The target is limonene-1,2-epoxide hydrolase from Actinomycetes.

Target sequence: MSIDNERVVRDFLGAMGPTPADIGAAVDRFLTEDCVWENPGSPVCRGREQIMALMPPAFAQLVVRFRSVAVTGDTVLVERVEDMLRTDGTPIAANLKVAAAFELRDGRISAWRDYFDITRLISESEDTAG

Starting antibody Fv, with heavy (HC) and light (LC) chains each numbered sequentially: VH: QVQLQESGPGLVKPSETLSLTCTVSGFTPPIYVDHWVRQAPGKGLEWLGVITNVGLTAYNTPFTSRLTISVDTSKNQFSLKLSSVTAADTAVYYCARVEKRALAHWGQGTLVTVSS VL: EIVLTQSPDFQSVTPKEKVTITCRASQSVGSYLHWYQQKPDQSPKLLIKHATTLESGIPSRFSGSGSGTDFTLTINSLEAEDAATYYCQQSRGFPRTFGQGTKLEIK

Co-folded model of the target and the binder:
Amino acid sequence: MSIDNERVVRDFLGAMGPTPADIGAAVDRFLTEDCVWENPGSPVCRGREQIMALMPPAFAQLVVRFRSVAVTGDTVLVERVEDMLRTDGTPIAANLKVAAAFELRDGRISAWRDYFDITRLISESEDTAG
Amino acid sequence: QVQLQESGPGLVKPSETLSLTCTVSGFTPPIYVDHWVRQAPGKGLEWLGVITNVGLTAYNTPFTSRLTISVDTSKNQFSLKLSSVTAADTAVYYCARVEKRALAHWGQGTLVTVSS
Amino acid sequence: EIVLTQSPDFQSVTPKEKVTITCRASQSVGSYLHWYQQKPDQSPKLLIKHATTLESGIPSRFSGSGSGTDFTLTINSLEAEDAATYYCQQSRGFPRTFGQGTKLEIK
């Protein structure tokens, strides 16, 4: 049976936690060695090592609520809302709306492009800062 | 309890890069957000940009091509680099830390003069 | 960009008088409006956060009011130490912006 690219993406995002080690394991399992990650306000990461280096040490869990998912060829398009949590369950970011494109190769994610309002995320961080 | 202190050269030549570091001491919360603000002599406050402790940044529109803000959480520092400076960049530079969106804690400020 | 316009630019005031400074935003900022005091050769100091909340350690003669686009800082009984420049600042949108400042001097 052919690989279900939508399920790979859903499983990847669901495997991001609840510990920082689990995030590392998800990256190793679901991403290609040469995966390119593009994230607003951050440098483009090429390969798993750079992707993991960009992850904050305190980031332990991603909690995702999918809105829409579509597949076209080897691309999975995702509309989601997410929380980024620390190990103790406190948010780094909450209720972040993200649109994304995931490109897949041989059942692994080879490109990951996030689109979100970075300024809203900064403002939400300021709401909880201090 | 939280104290901020700017450091860096007070004199920078035109066309060069202005570089400042803000060192933060005292309590470090798990989420913090820090800003750079400047004030030209005799002028008002001008917001430059912001950085979160996870490295997310936003810059004031005139500075998007010249300004880089970075954070080093292991040293409790964040920094500013402003490239291609002119006399118009002469100002007192302040770093500040947010509490609930308000700039609650300010450094003492450091004057940077751009002059030949 | 959200423009903040303060009024007046300058005011010479007598001690013990009530002083009112206004800040008008070019679009709604909700309650995301903060007031700062800057004395000569000093850093700005947070006075009022979120339009109305007095910062810890600030004298009760200072108060803030308003929401949306129209905001007021009030000093109910001016003291000599209140001679300073006052700035409003919005944190609703990016870029963050300051008003042009209001300078208070003592007669």

All structures and changes in binding described here are computed predictions, and none is confirmed by measurement.

## Mutant 1

What does HC p.Asn53Asp / LC p.Arg92Lys do to the starting design?

Prediction: It ranks far better and becomes the working design. HC Asn53, in CDR-H2, has no stable partner, whereas Asp forms a salt bridge with target Arg86. Nearby, HC Val54 gains contact with target Ile92, and HC Thr57 hydrogen-bonds to the backbone of target Gly41. LC position 92 makes no lasting contact either way, so the new charge pair is the likelier cause, though it is not tested alone.

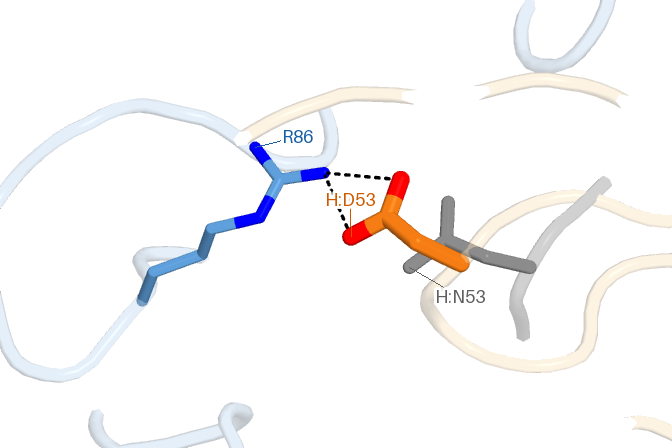
HC p.Asn53Asp beside target Arg86, with the old side chain gray, the new one orange and the target blue. Throughout, dashed lines are the polar contacts of just the one model drawn; the text counts only contacts that most of the models share.

## Mutant 2

How does HC p.Val50Lys / p.Arg101Tyr fare?

Prediction: It is expected to hurt badly and is dropped. In the working design, HC Val50 rests on target Ile122, while HC Arg101, in CDR-H3, lies against target Ser123 and Glu126 and pairs with Asp127. The mutant cannot be placed reliably, so its contacts are unknown. A charge beside a hydrophobic residue and a lost salt bridge are both plausible costs.

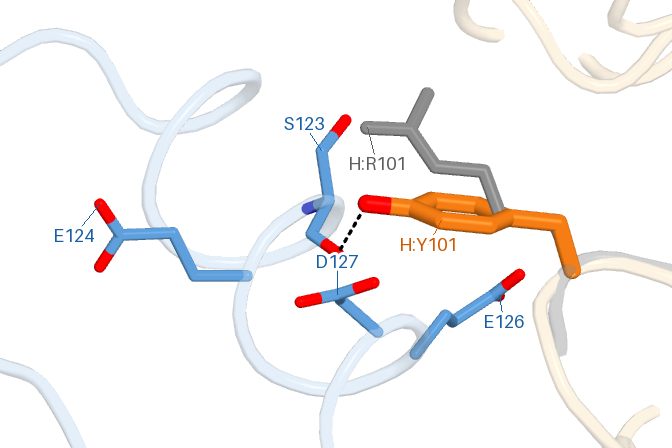
HC p.Arg101Tyr with target Ser123, Glu124, Glu126 and Asp127.

## Mutant 3

What follows from HC p.Pro30Thr / p.Ile31Val in CDR-H1?

Prediction: The pair is expected to help, and both mutations join the working design. HC Thr30 reaches target Thr90, where Pro had no steady contact. The shorter HC Val31 gives up Ile's contact with target Arg86 but still meets Ala129 and keeps its backbone hydrogen bond with Gly130. The loop may simply fit better, but the gain cannot be assigned to either mutation.

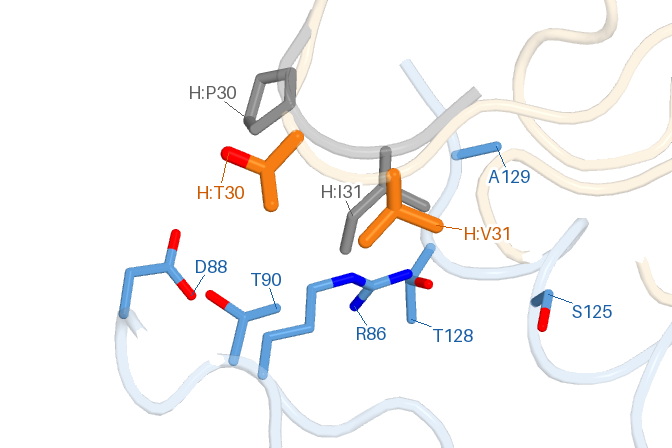
HC p.Pro30Thr / p.Ile31Val with target residues including Arg86, Thr90 and Ala129.

## Mutant 4

Where does HC p.Pro29Glu / LC p.Phe94Leu leave us?

Prediction: It ranks about the same and is not adopted. HC Glu29 loses Pro's contact with target Gly130, while LC Leu94, in CDR-L3, covers target Thr119 and Ile122 as Phe does. Leu apparently supplies enough hydrophobic surface, and new hydrogen bonds from HC Lys100 to the target backbone may offset losses elsewhere. Those include the contact between HC Thr30 and target Thr90, which therefore seems dispensable.

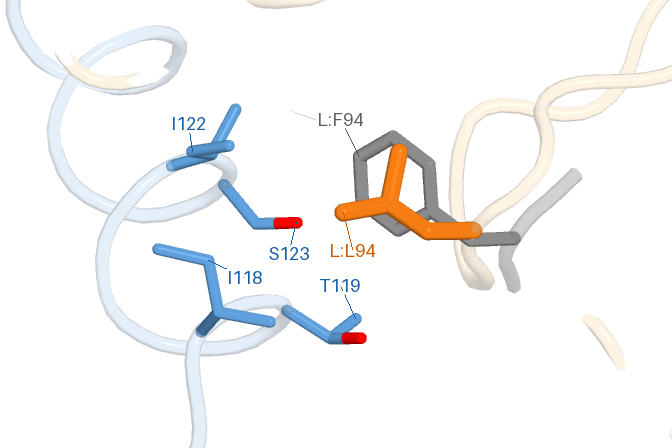
LC p.Phe94Leu with target Ile118, Thr119, Ile122 and Ser123.

## Mutant 5

What would you expect of HC p.Asp53Glu / p.Arg101Gly?

Prediction: Predicted affinity falls, and the working design stands. HC Glu53 preserves the salt bridge with target Arg86. HC Gly101 keeps the backbone hydrogen bond with target Glu126 but loses Arg's packing and its salt bridge with target Asp127. The missing side chain is the more probable cause, although the longer acid could contribute.

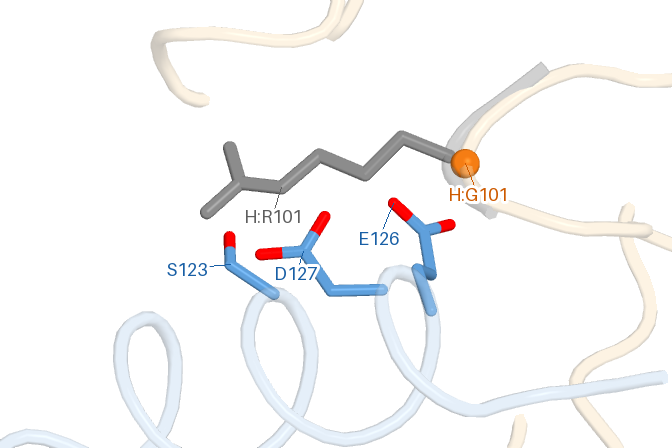
HC p.Arg101Gly with target Ser123, Glu126 and Asp127.

## Mutant 6

How does the interface respond to HC p.His35Arg / p.Asp53Trp?

Prediction: The pair is predicted to be very damaging and is set aside. HC Arg35 replaces His's hydrogen bond to target Glu126 with a salt bridge, while HC Trp53 trades the Arg86 salt bridge for contact with target Ile92. HC Leu56 also leaves target Ile122. The lost charge pair and the added bulk may together outweigh the new contacts.

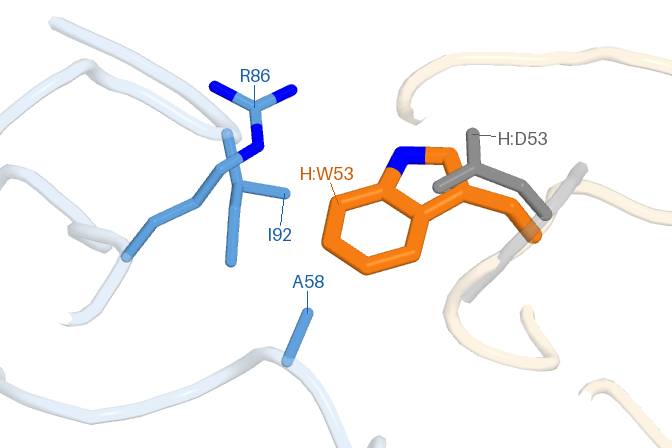
HC p.Asp53Trp with target Ala58, Arg86 and Ile92.

## Mutant 7

What about HC p.Asp53Lys / p.Val98Phe?

Prediction: It ranks far worse and is not kept. HC Lys53 finds no stable partner, and its positive charge is probably unwelcome near target Arg86, with which Asp pairs. HC Phe98 sits against target Glu126 as Val does, but HC Arg101 loses contact with target Ser123. Charge reversal is a likely cost, with crowding by the ring also possible.

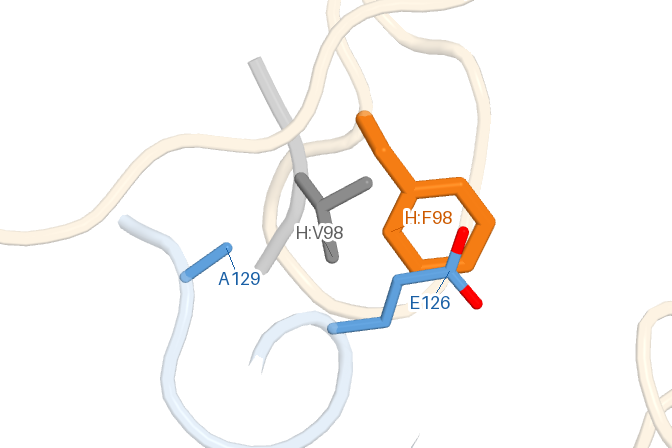
HC p.Val98Phe with target Glu126 and Ala129.

## Mutant 8

What is the effect of HC p.Val54Glu / LC p.Phe94Thr?

Prediction: Predicted affinity falls sharply, so neither mutation stays. HC Glu54 keeps Val's contact with target Ile92, loses Pro56 and pairs with Arg86, but HC Asp53 loses its own bridge to that arginine. LC Thr94 hydrogen-bonds to target Thr119 and no longer covers Ile122. The two acids seem to compete for one partner while hydrophobic packing is given away.

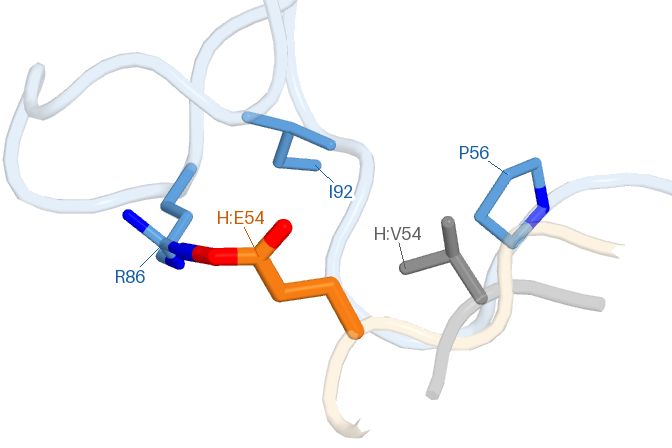
HC p.Val54Glu with target Pro56, Arg86 and Ile92.

## Mutant 9

How does HC p.Val31Gly / p.Thr52Asp compare with the working design?

Prediction: It is predicted to impair binding severely and is discarded. HC Val31 packs against target Ala129 and bonds to the Gly130 backbone, whereas Gly only brushes the surface. HC Asp52 loses Thr's contact with target Ile122 and merely grazes Ser125. Both sites loosen, and an acid with no partner may be costly to strip of water.

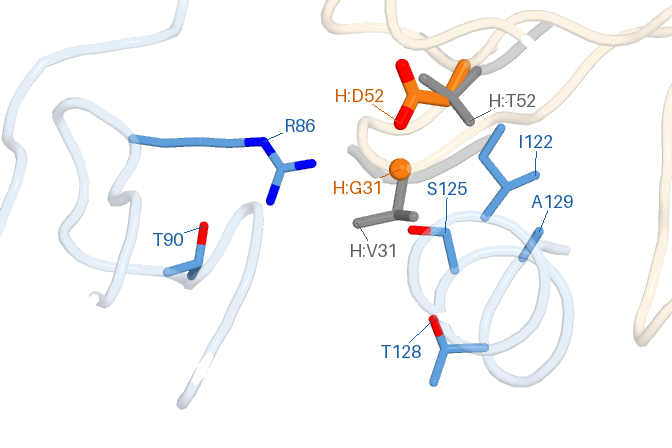
HC p.Val31Gly / p.Thr52Asp with target residues including Arg86, Ile122, Ser125 and Ala129.

## Mutant 10

What happens with HC p.Tyr32Ile / p.Thr52Glu?

Prediction: The mutant ranks far worse, leaving the working design unchanged. HC Tyr32 only skims target Ala129, and Ile makes no consistent contact. HC Glu52 has just a glancing touch with target Ile122 and Ser125, in place of Thr's packing on Ile122. Two acids now suggest that position 52 disfavors negative charge, although each comes with a second mutation.

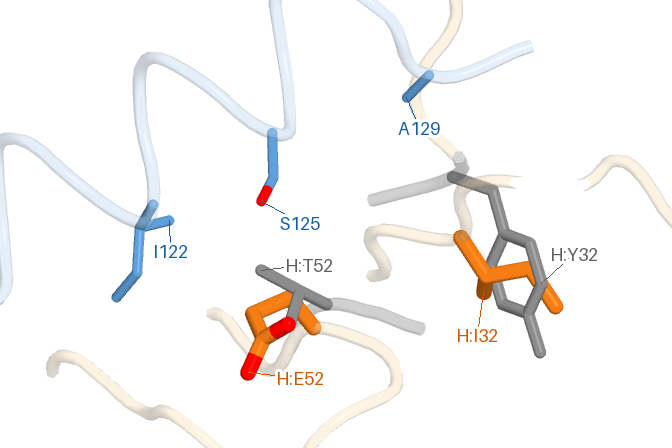
HC p.Tyr32Ile / p.Thr52Glu with target Ile122, Ser125 and Ala129.

## Mutant 11

What do two serines, HC p.Asp53Ser / p.Lys100Ser, bring?

Prediction: They are expected to hurt greatly and are not carried forward. HC Ser53 loses the salt bridge with target Arg86 and finds nothing in its place. HC position 100 touches the target only lightly as either Lys or Ser, and CDR-H1 loses some packing. The missing acid is the leading suspect, since every mutant that removes it ranks far worse.

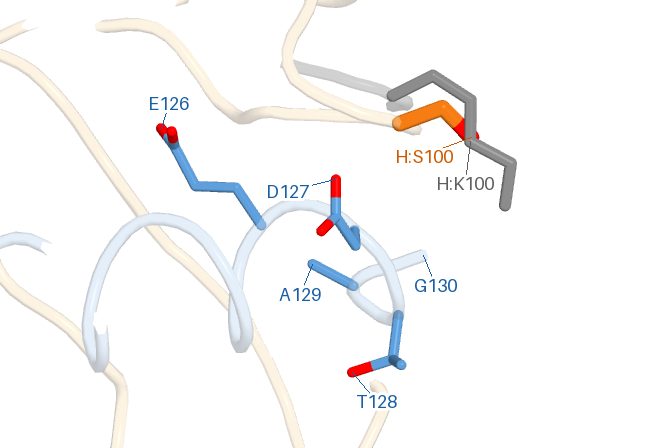
HC p.Lys100Ser with target Glu126 through Gly130.

## Mutant 12

And two histidines in CDR-H3, HC p.Val98His / p.Arg101His?

Prediction: The pair is predicted to impair binding and is left out. HC His98 retains Val's contact with target Glu126, but HC His101 keeps none of Arg's contacts with target Ser123, Glu126 and Asp127. The hydrogen bond from HC His35 to target Glu126 also disappears. Shorter and mostly neutral, histidine appears to be a poor substitute for this arginine.

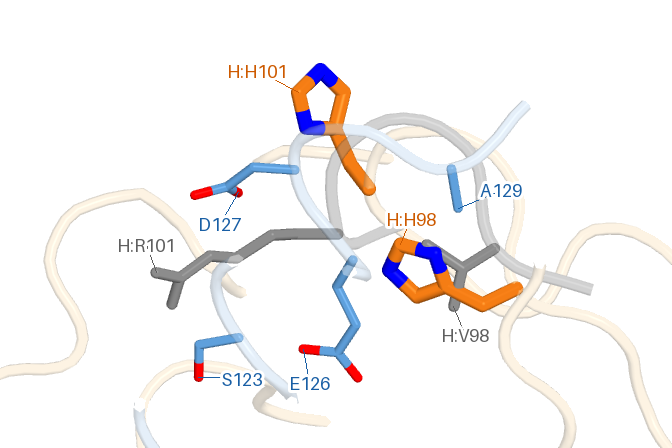
HC p.Val98His / p.Arg101His with target Ser123, Glu126, Asp127 and Ala129.

## Mutant 13

What does HC p.Ala58Val do in CDR-H2?

Prediction: It is predicted to improve binding and enters the working design. HC Ala58 scarcely reaches target Ile122, whereas Val settles against both Ile118 and Ile122. This mutation comes alone, so the gain belongs to it. Its two extra methyl groups probably fill space along the hydrophobic face of the target helix.

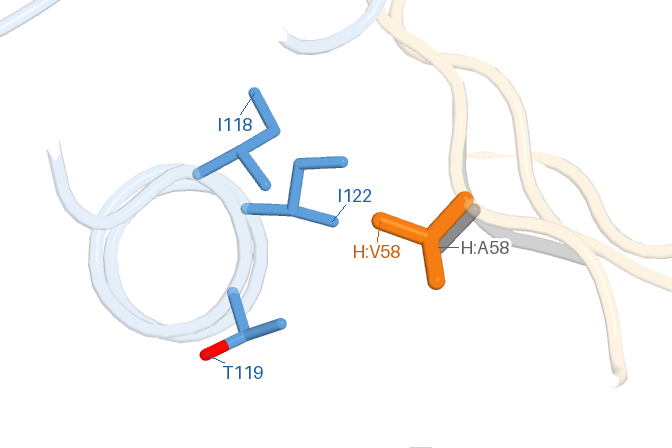
HC p.Ala58Val with target Ile118, Thr119 and Ile122.

## Mutant 14

What does HC p.Val33Ser do in CDR-H1?

Prediction: It is predicted to be tolerated, ranking about the same, and is not adopted. HC Val33 lies against target Ser125 and Glu126. Ser keeps only the Glu126 contact but adds a hydrogen bond to it, while HC Val58 slips off target Ile122. The polar gain and the packing losses may roughly cancel.

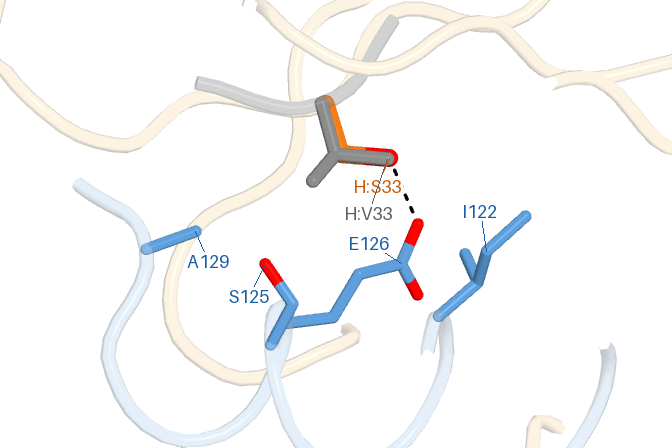
HC p.Val33Ser with target Ile122, Ser125, Glu126 and Ala129.

## The resulting design

The best design is mutant 13, which ranks far better than the start and carries HC p.Pro30Thr / p.Ile31Val / p.Asn53Asp / p.Ala58Val with LC p.Arg92Lys.

Final sequence: VH: QVQLQESGPGLVKPSETLSLTCTVSGFTPTVYVDHWVRQAPGKGLEWLGVITDVGLTVYNTPFTSRLTISVDTSKNQFSLKLSSVTAADTAVYYCARVEKRALAHWGQGTLVTVSS VL: EIVLTQSPDFQSVTPKEKVTITCRASQSVGSYLHWYQQKPDQSPKLLIKHATTLESGIPSRFSGSGSGTDFTLTINSLEAEDAATYYCQQSKGFPRTFGQGTKLEIK

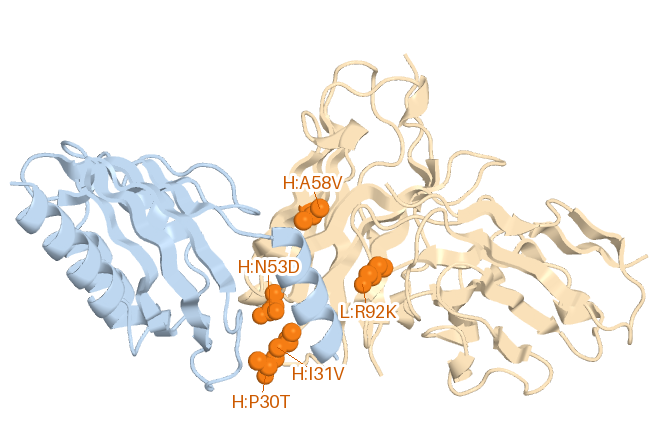
The whole final complex, with the target pale blue, the binder pale orange and side chains that differ from the start as orange spheres.

## What does this target want from a binder?

The predictions favor hydrophobic cover for the target helix around Ile118, Leu121 and Ile122, supplied by HC Val50, Thr52, Leu56 and Val58 and by LC Phe94, where Leu also seems acceptable. Val at HC 58 is the only gain traced to a single mutation, and most other preferences are inferred from pairs.

They also favor matched charges: an acid at HC 53, with Asp the best supported, for target Arg86, and Arg at HC 101 for target Asp127. Target Glu126 is held by HC His35 and LC Arg96, with compact side chains at HC 33 and 98 alongside. HC Val31 extends the interface to target Ala129 and Gly130.

The predictions argue against removing the acid at HC 53 or the arginine at HC 101, and against charges at HC 50, 52 or 54. Gly at HC 31, Thr at LC 94 and larger side chains at HC 35 or 98 are also suspect. In these models, a new polar contact brings no net gain when it costs existing packing or an established salt bridge.